# A nanobody against a fungal bromodomain

A tryptophan stands out at this site, set in a loop among prolines and aliphatic side chains, with aspartates and tyrosines nearby. It belongs to our target, a bromodomain-containing protein from the fungal group leotiomyceta, of which the sequence here may be just one domain.

Target sequence: MRMASVDDLMRSNLEWKNGVKPIDALTVPAIRASGWSPAMDELARQPRHGPNYNQLLHLLNDMQNHASAWPFLIPVNKDDVADYYDVIKEPMDLSTMEVKLEADQYATPEDFTRDAKLVFDNCRKYNNETTPYAKSANKLEKFMWAQIKAIPEWSHLEP

Starting nanobody: QVQLVESGGGLVQAGGSLRLSCAASGFTVSDYINWWYRQAPGKEREWVAAIYGEKDRTWYADSVKGRFTISRDNAKNTVYLQMNSLKPEDTAVYYCNVSRTPYPDSKGAYWGQGTQVTVSA

Here is the predicted structure of the unmutated complex.
Amino acid sequence: MRMASVDDLMRSNLEWKNGVKPIDALTVPAIRASGWSPAMDELARQPRHGPNYNQLLHLLNDMQNHASAWPFLIPVNKDDVADYYDVIKEPMDLSTMEVKLEADQYATPEDFTRDAKLVFDNCRKYNNETTPYAKSANKLEKFMWAQIKAIPEWSHLEP
Amino acid sequence: QVQLVESGGGLVQAGGSLRLSCAASGFTVSDYINWWYRQAPGKEREWVAAIYGEKDRTWYADSVKGRFTISRDNAKNTVYLQMNSLKPEDTAVYYCNVSRTPYPDSKGAYWGQGTQVTVSA
């Protein structure tokens, strides 16, 4: 999401609303006196992350580095596994979760664990319980909950 | 033409080291998950190691962790498996595989021909 530049704001303030002139000669000097510049506005628009970002990033990285993460690294390509998307209607994987985390789409830790549940449940739905894939899902899910339980702010979360 | 060619296998004494190479042509290895698998006589093929992404994240089976290192040289389009502290139970045909899914038999996965590693007691 791109935040408006000063030029964009000035253009939108030039639109008349309710008879009020958006920008005049007195307003422009005040903006410049503040030391504001378009470059500073661009820097101020760096993505803001939600209140759980650092803890979720650490958790996700630990999950991605876990020995049992190998089945969940990237999305299943539909051209490579023909029937996967016939069986799995809500695909999820750790790389997609990383993209979503960086886009600040996990407002709560419950939003994160909902996606993680998709990763594990999809794997167990598509694969027989005796396969290395399903066994890896069980191990990584256990690891995730152990890490969550060790975080005091999140100790109330349940599977 | 897409090809994966393993090399570097051979006979080595227990405690020794080997470095396997998997040279790829016809595609770019960094666009895929790069895998090493192995298959011992009479056993199912098992996963050994993987490498993926711009950060070169790596994963290892418990049986090889701390002894094997997977790496990738993107300029040479080649994936390596450094195998140290080899044990007789590491004896197997080693295969490289590339895929965009975790399923090695998926359509669009590519396998090399395999290279034999034999570890003598």

All structures here are modeled, so every effect on binding is a prediction and none is a measurement. Numbering is sequential along each chain and follows no antibody scheme. Every mutation is in the nanobody, and each mutant is built from and compared with the best design so far, called the reference.

## CDR2 and CDR3 against the target's loops

In the starting design, Y52 of CDR2 rests against the target's I74. What happens with Y52V?

Prediction: The mutant is a poorer predicted binder, and the model cannot place it reliably. Valine is hydrophobic but short and branched beside the backbone, a shape that may fit poorly here.

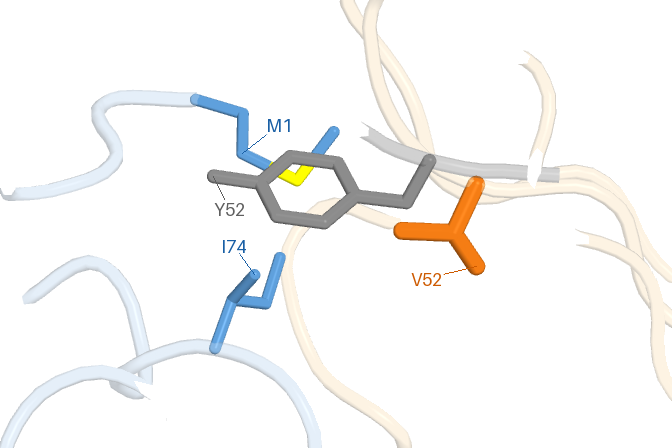
Y52V with the target's M1 and I74, showing the old side chain in gray, the new one in orange and target residues in blue. Only one of the repeated predictions is pictured each time, with dashes for its possible hydrogen bonds; the text goes by what most predictions agree on, which may be fewer bonds.

The nanobody's R57 hydrogen-bonds to the target's Q64 and forms a salt bridge with E98. In CDR3, R100 pairs with the target's D80 and touches N77, while Y103 lies against the target's Y126 and Y133 and hydrogen-bonds to N127. What do R57Y, R100N and Y103A do together?

Prediction: They are expected to hurt. No dependable pose emerges. Losing the arginines' charges or the tyrosine's ring could each matter, and this mutant cannot separate them.

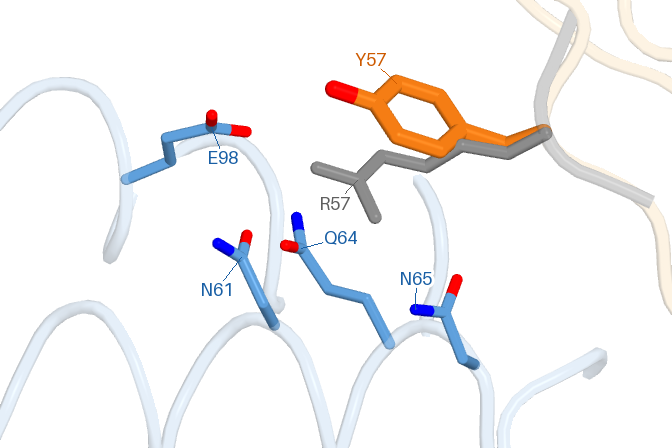
R57Y near the target's N61, Q64, N65 and E98, with the mutant laid onto the earlier design's pose.

P104 in CDR3 only grazes the target's Y133. How does P104D fare?

Prediction: It is predicted to bind worse. Its placement is uncertain, and so faint an original contact explains little. Aspartate may alter the loop's shape or hold its charge in an awkward spot.

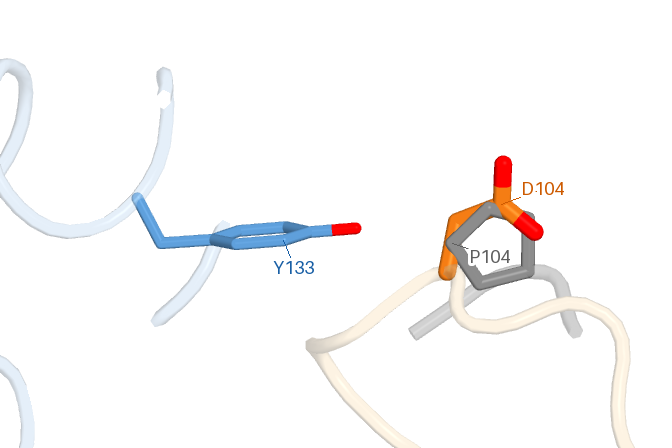
P104D with the target's Y133.

W35 in CDR1 sits against the target's W70, Y52 against its I74, and R100 against its N77 and D80. What follows from W35L, Y52L and R100E?

Prediction: The combination is expected to hurt, and the reference stays. The complex is not modeled with confidence. Glutamate could repel the target's D80, but the loss of aromatic surface may contribute too.

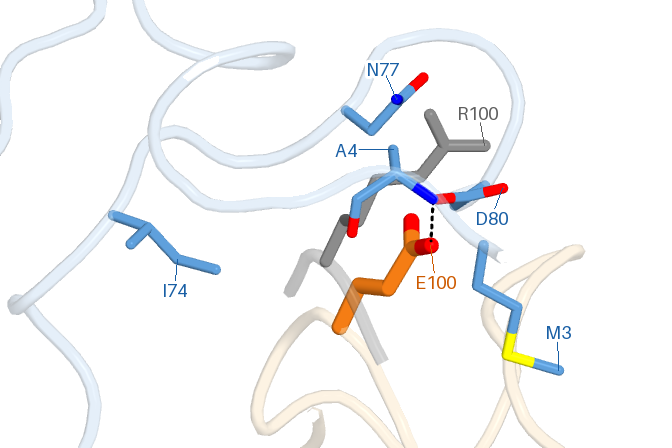
R100E with the target's M3, A4, I74, N77 and D80.

## Around N77 and D80, and the edge of CDR2

T101 in CDR3 touches the target's V76, N77, D80 and V81. What does another small polar residue do, in T101N?

Prediction: This mutant is predicted to bind far better and becomes the reference. N101 lies against the target's N77 and hydrogen-bonds to its backbone. The nanobody's W35 and W47 gain contact with the target's L73, and W59 with I74, although R57 and W59 lose their hydrogen bonds to Q64. The amide may suit the exposed backbone and let the tryptophans settle more closely onto the loop.

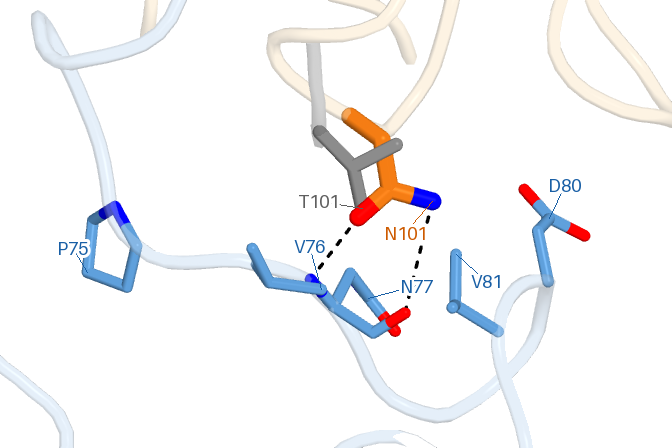
T101N with the target's P75, V76, N77, D80 and V81.

E54 in CDR2 has no lasting contact with the target. Does shortening it with E54D matter?

Prediction: Binding is expected to stay about the same, so the reference is kept. D54 also makes no steady contact and retains the charge. R57 regains its hydrogen bond to the target's Q64, while N101 loses its bond to N77.

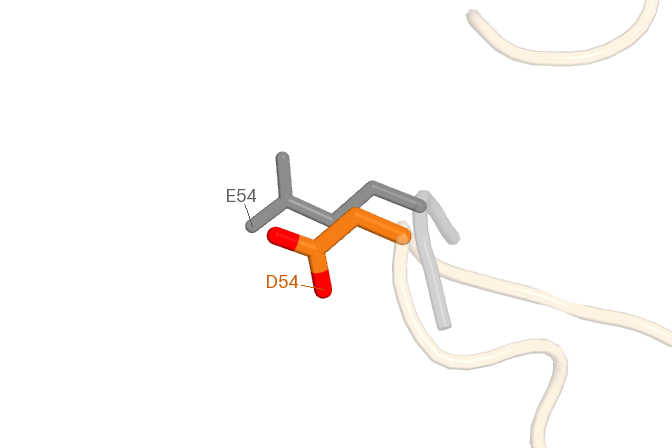
E54D, with no target residue close enough to be drawn.

W59 in CDR2 covers the target's Q64, L73 and I74. Y103 lies among the target's Y126, N127 and Y133, and K107 in CDR3 now just brushes its D80. What about W59V, Y103R and K107N?

Prediction: The mutant is a far poorer predicted binder, with no trustworthy pose. Removing large rings from separate parts of the interface is a plausible cause, though no single mutation can be blamed.

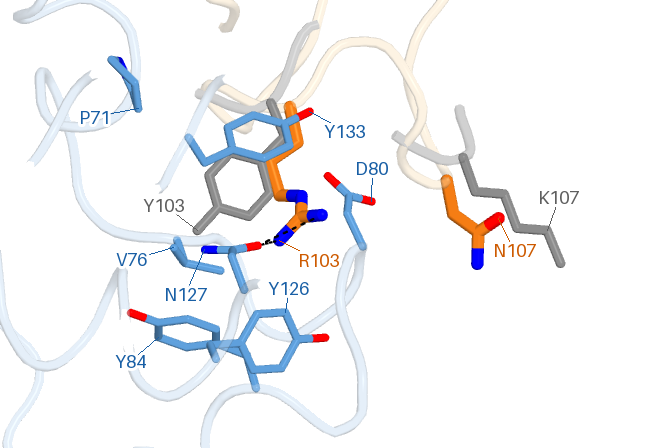
Y103R and K107N with target residues including D80, Y84, Y126, N127 and Y133.

G108 in CDR3 makes no steady contact with the target. What does giving it a side chain, G108N, do?

Prediction: It is expected to hurt badly. N108 does hydrogen-bond to the target's D80, and W59 recovers its bond to the backbone of Q64. But W35 and W47 lose the target's L73, and W59 loses I74. In this setting, the new polar contacts seem to come at the cost of hydrophobic packing.

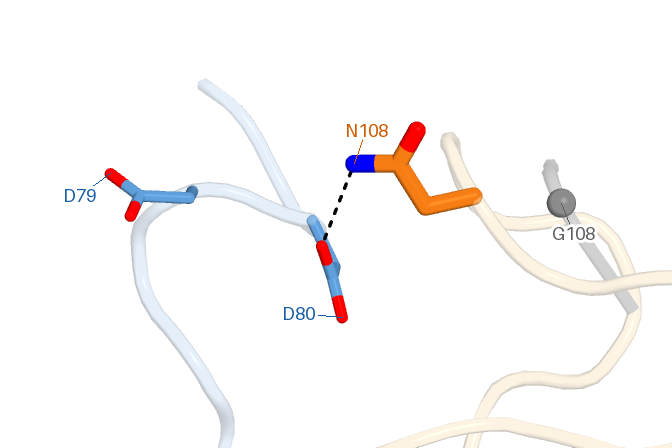
G108N with the target's D79 and D80.

A50 in CDR2 skims the target's L73, N101 bonds to the backbone of its N77, and Y103 bonds to its N127 between Y126 and Y133. How do the hydrophobic replacements A50M, N101I and Y103I fare?

Prediction: The mutant is predicted to bind far worse. The model finds no convincing arrangement. Isoleucine side chains cannot form hydrogen bonds, and methionine may crowd position 50, but the effects are entangled.

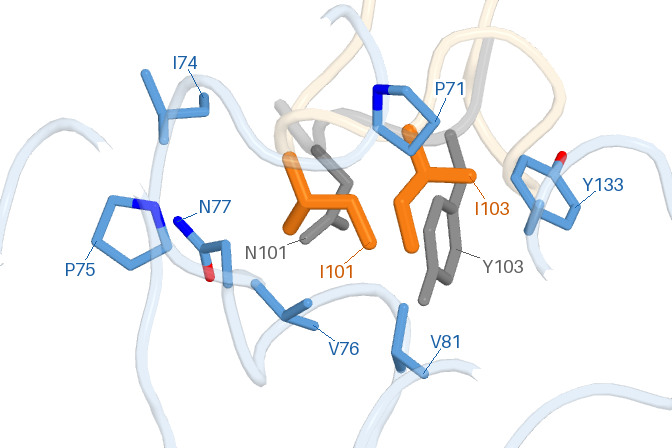
Y103I and N101I near the target's V76, N77, V81 and Y133, with the mutant laid onto the earlier design's pose.

## CDR2 and the tip of CDR3

K55 in CDR2 has no consistent partner on the target. What comes of K55R, which keeps the charge?

Prediction: It is a poorer predicted binder. R55 finds no steady partner either, and N101 loses its hydrogen bond to the target's N77. E54D lost that bond without penalty, so the contacts leave this result unexplained.

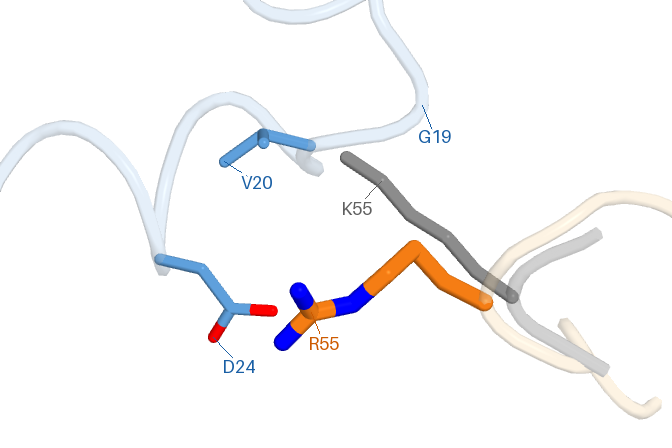
K55R with the target's G19, V20 and D24.

D105 in CDR3 makes only glancing contact with the target's Y133. How does D105V change things?

Prediction: It is expected to hurt a great deal, and the pose becomes unreliable. The old contact hardly accounts for this. Aspartate often stabilizes turns, so valine may disturb the loop that presents Y103.

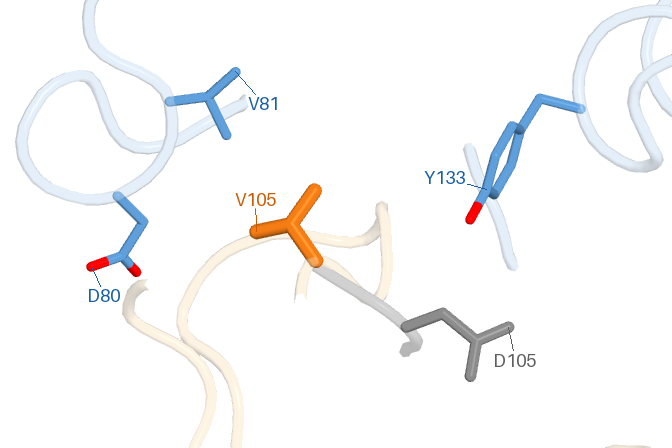
D105V with the target's D80, V81 and Y133.

R57 pairs with the target's E98, N101 bonds to its N77, and Y103 contacts its Y126, N127 and Y133. What do R57K, N101L and Y103N do?

Prediction: This mutant is predicted to bind much worse and cannot be positioned with confidence. Lysine preserves the charge, but position 101 loses its amide and position 103 its ring. Any of the three mutations could contribute.

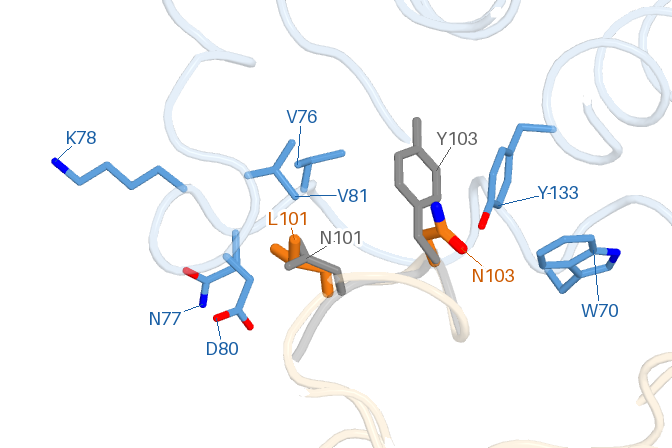
Y103N and N101L near the target's W70, V76, N77, D80 and Y133, with the mutant laid onto the earlier design's pose.

## Beside L73, I74 and Y133

The nanobody's A50 makes only light contact with the target's L73. What does a large ring do there, in A50Y?

Prediction: The mutant is a much poorer predicted binder. No reliable complex results. With the nanobody's W35, W47 and W59 already gathered around L73, there is probably little room for tyrosine.

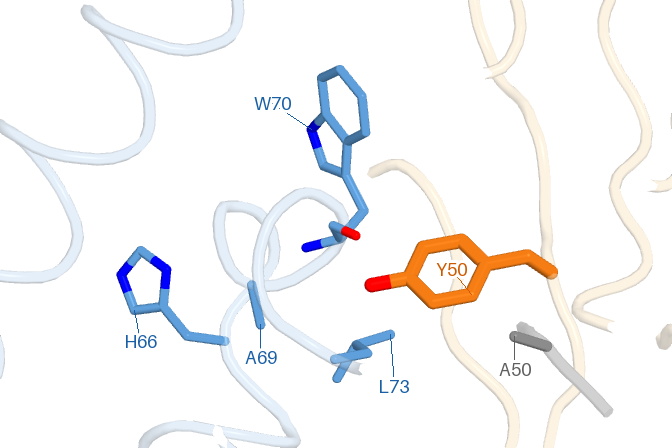
A50Y with the target's H66, A69, W70 and L73.

The nanobody's Y52 still leans on the target's I74. What happens with Y52I?

Prediction: It is expected to hurt severely. I52 still touches I74, and N101 loses its bond to the target's N77, which does little to explain so large a drop. Like valine, isoleucine branches beside the backbone, which may suit this part of CDR2 poorly.

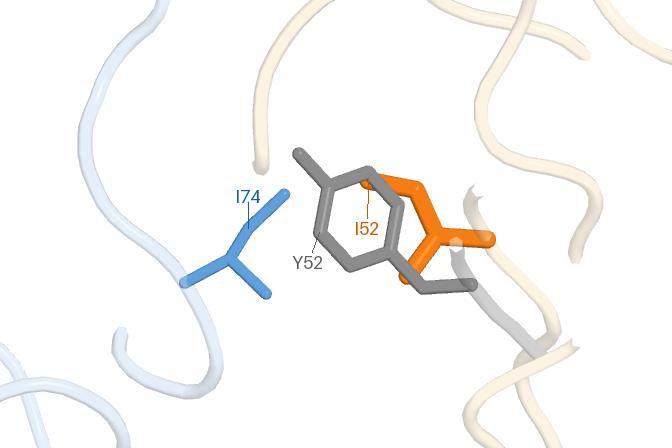
Y52I with the target's I74.

I33 in CDR1 also touches the target's I74, while E54 and G108 have no steady target contacts. What happens when I33T joins E54D and G108N?

Prediction: The mutant is predicted to bind better, and all three mutations pass into the new reference. T33 keeps the contact with I74, D54 stays free, and N108 hydrogen-bonds to the target's D80. W35 gains the target's I74, W59 gains S95, and R57 bonds to Q64 again, while N101 loses its bond to N77.

Alone, E54D was neutral and G108N was strongly unfavorable. Perhaps the smaller T33 lets the tryptophans stay packed while N108 reaches D80. I33T is never tested alone, however, so the credit belongs to the combination.

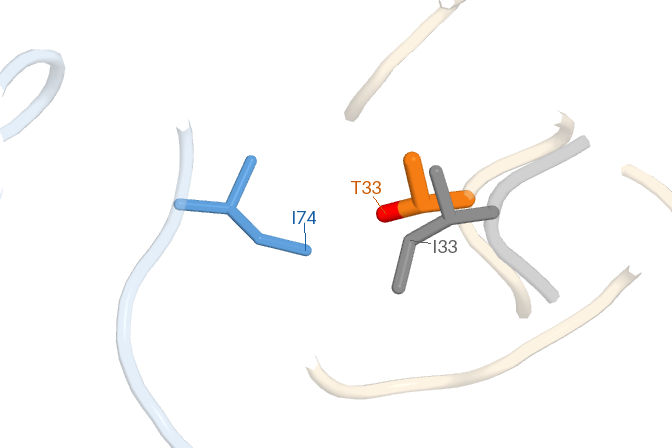
I33T with the target's I74.

In this reference, Y52 continues to contact the target's I74. What does the polar replacement Y52N do?

Prediction: Binding is expected to be about unchanged, and Y52 is retained. N52 has no steady target contact, and W59 loses the target's S95. The ring thus seems dispensable in this background. Valine and isoleucine may have suffered from their shape, though they were tested on earlier references.

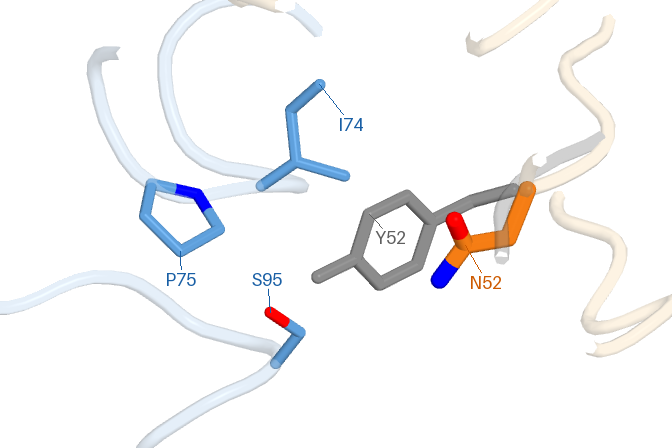
Y52N with the target's I74, P75 and S95.

The nanobody's P104 now rests against the target's W70. How does P104E fare?

Prediction: It is expected to help and becomes the reference. The backbone of E104 hydrogen-bonds to the target's Y133, and Y103 gains packing against V76 and N127. Replacing proline frees the backbone and supplies an NH group, which may let the loop settle. Aspartate offered that too and fared worse in the starting design, so side-chain length or the intervening mutations probably matter.

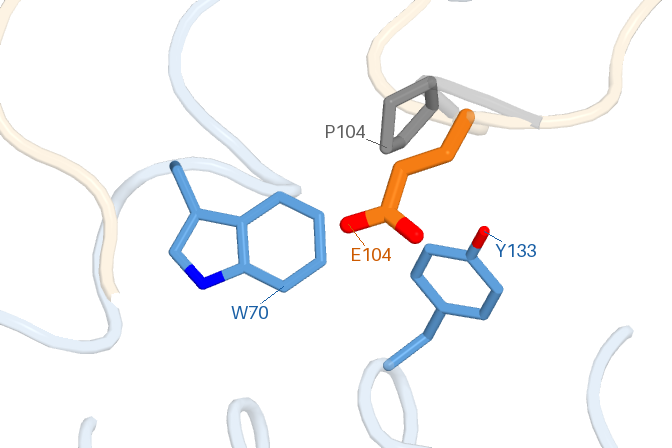
P104E with the target's W70 and Y133.

## What this target wants

That mutant is the best design overall. It carries I33T, E54D, T101N, P104E and G108N, has a confidently modeled interface, and is predicted to bind far better than the start.

Final nanobody: QVQLVESGGGLVQAGGSLRLSCAASGFTVSDYTNWWYRQAPGKEREWVAAIYGDKDRTWYADSVKGRFTISRDNAKNTVYLQMNSLKPEDTAVYYCNVSRNPYEDSKNAYWGQGTQVTVSA

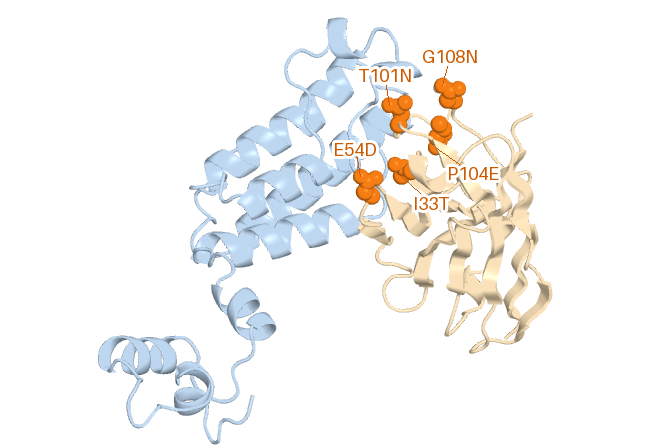
The whole final complex, with the target in pale blue, the nanobody in pale orange and side chains that differ from the start as orange spheres.

The predictions favor an aromatic surface over the target's W70, L73 and I74, supplied by the nanobody's W35, Y37, W47 and W59. Beside it, they favor a small residue at position 50 and accept threonine at 33 and tyrosine or asparagine at 52.

Along the target's N77 and D80, they favor polar side chains. Asparagine at 101 gives the clearest single gain and bonds to the backbone of N77 in the final model. R100 pairs with D80, and N108 bonds to it, though that asparagine is favorable only in combination.

Near the target's Y126, N127 and Y133, the favored arrangement is tyrosine at 103, glutamate at 104 and aspartate at 105. At the helical edge, R57 meets the target's Q64 and E98. Every mutant that replaces R57, R100 or Y103 is a poorer predicted binder, but each changes other positions too.

The predictions argue against bulk at 50, valine or isoleucine at 52, arginine at 55, valine at 105, and a new hydrogen bond that costs the tryptophans their packing on the target's L73 and I74.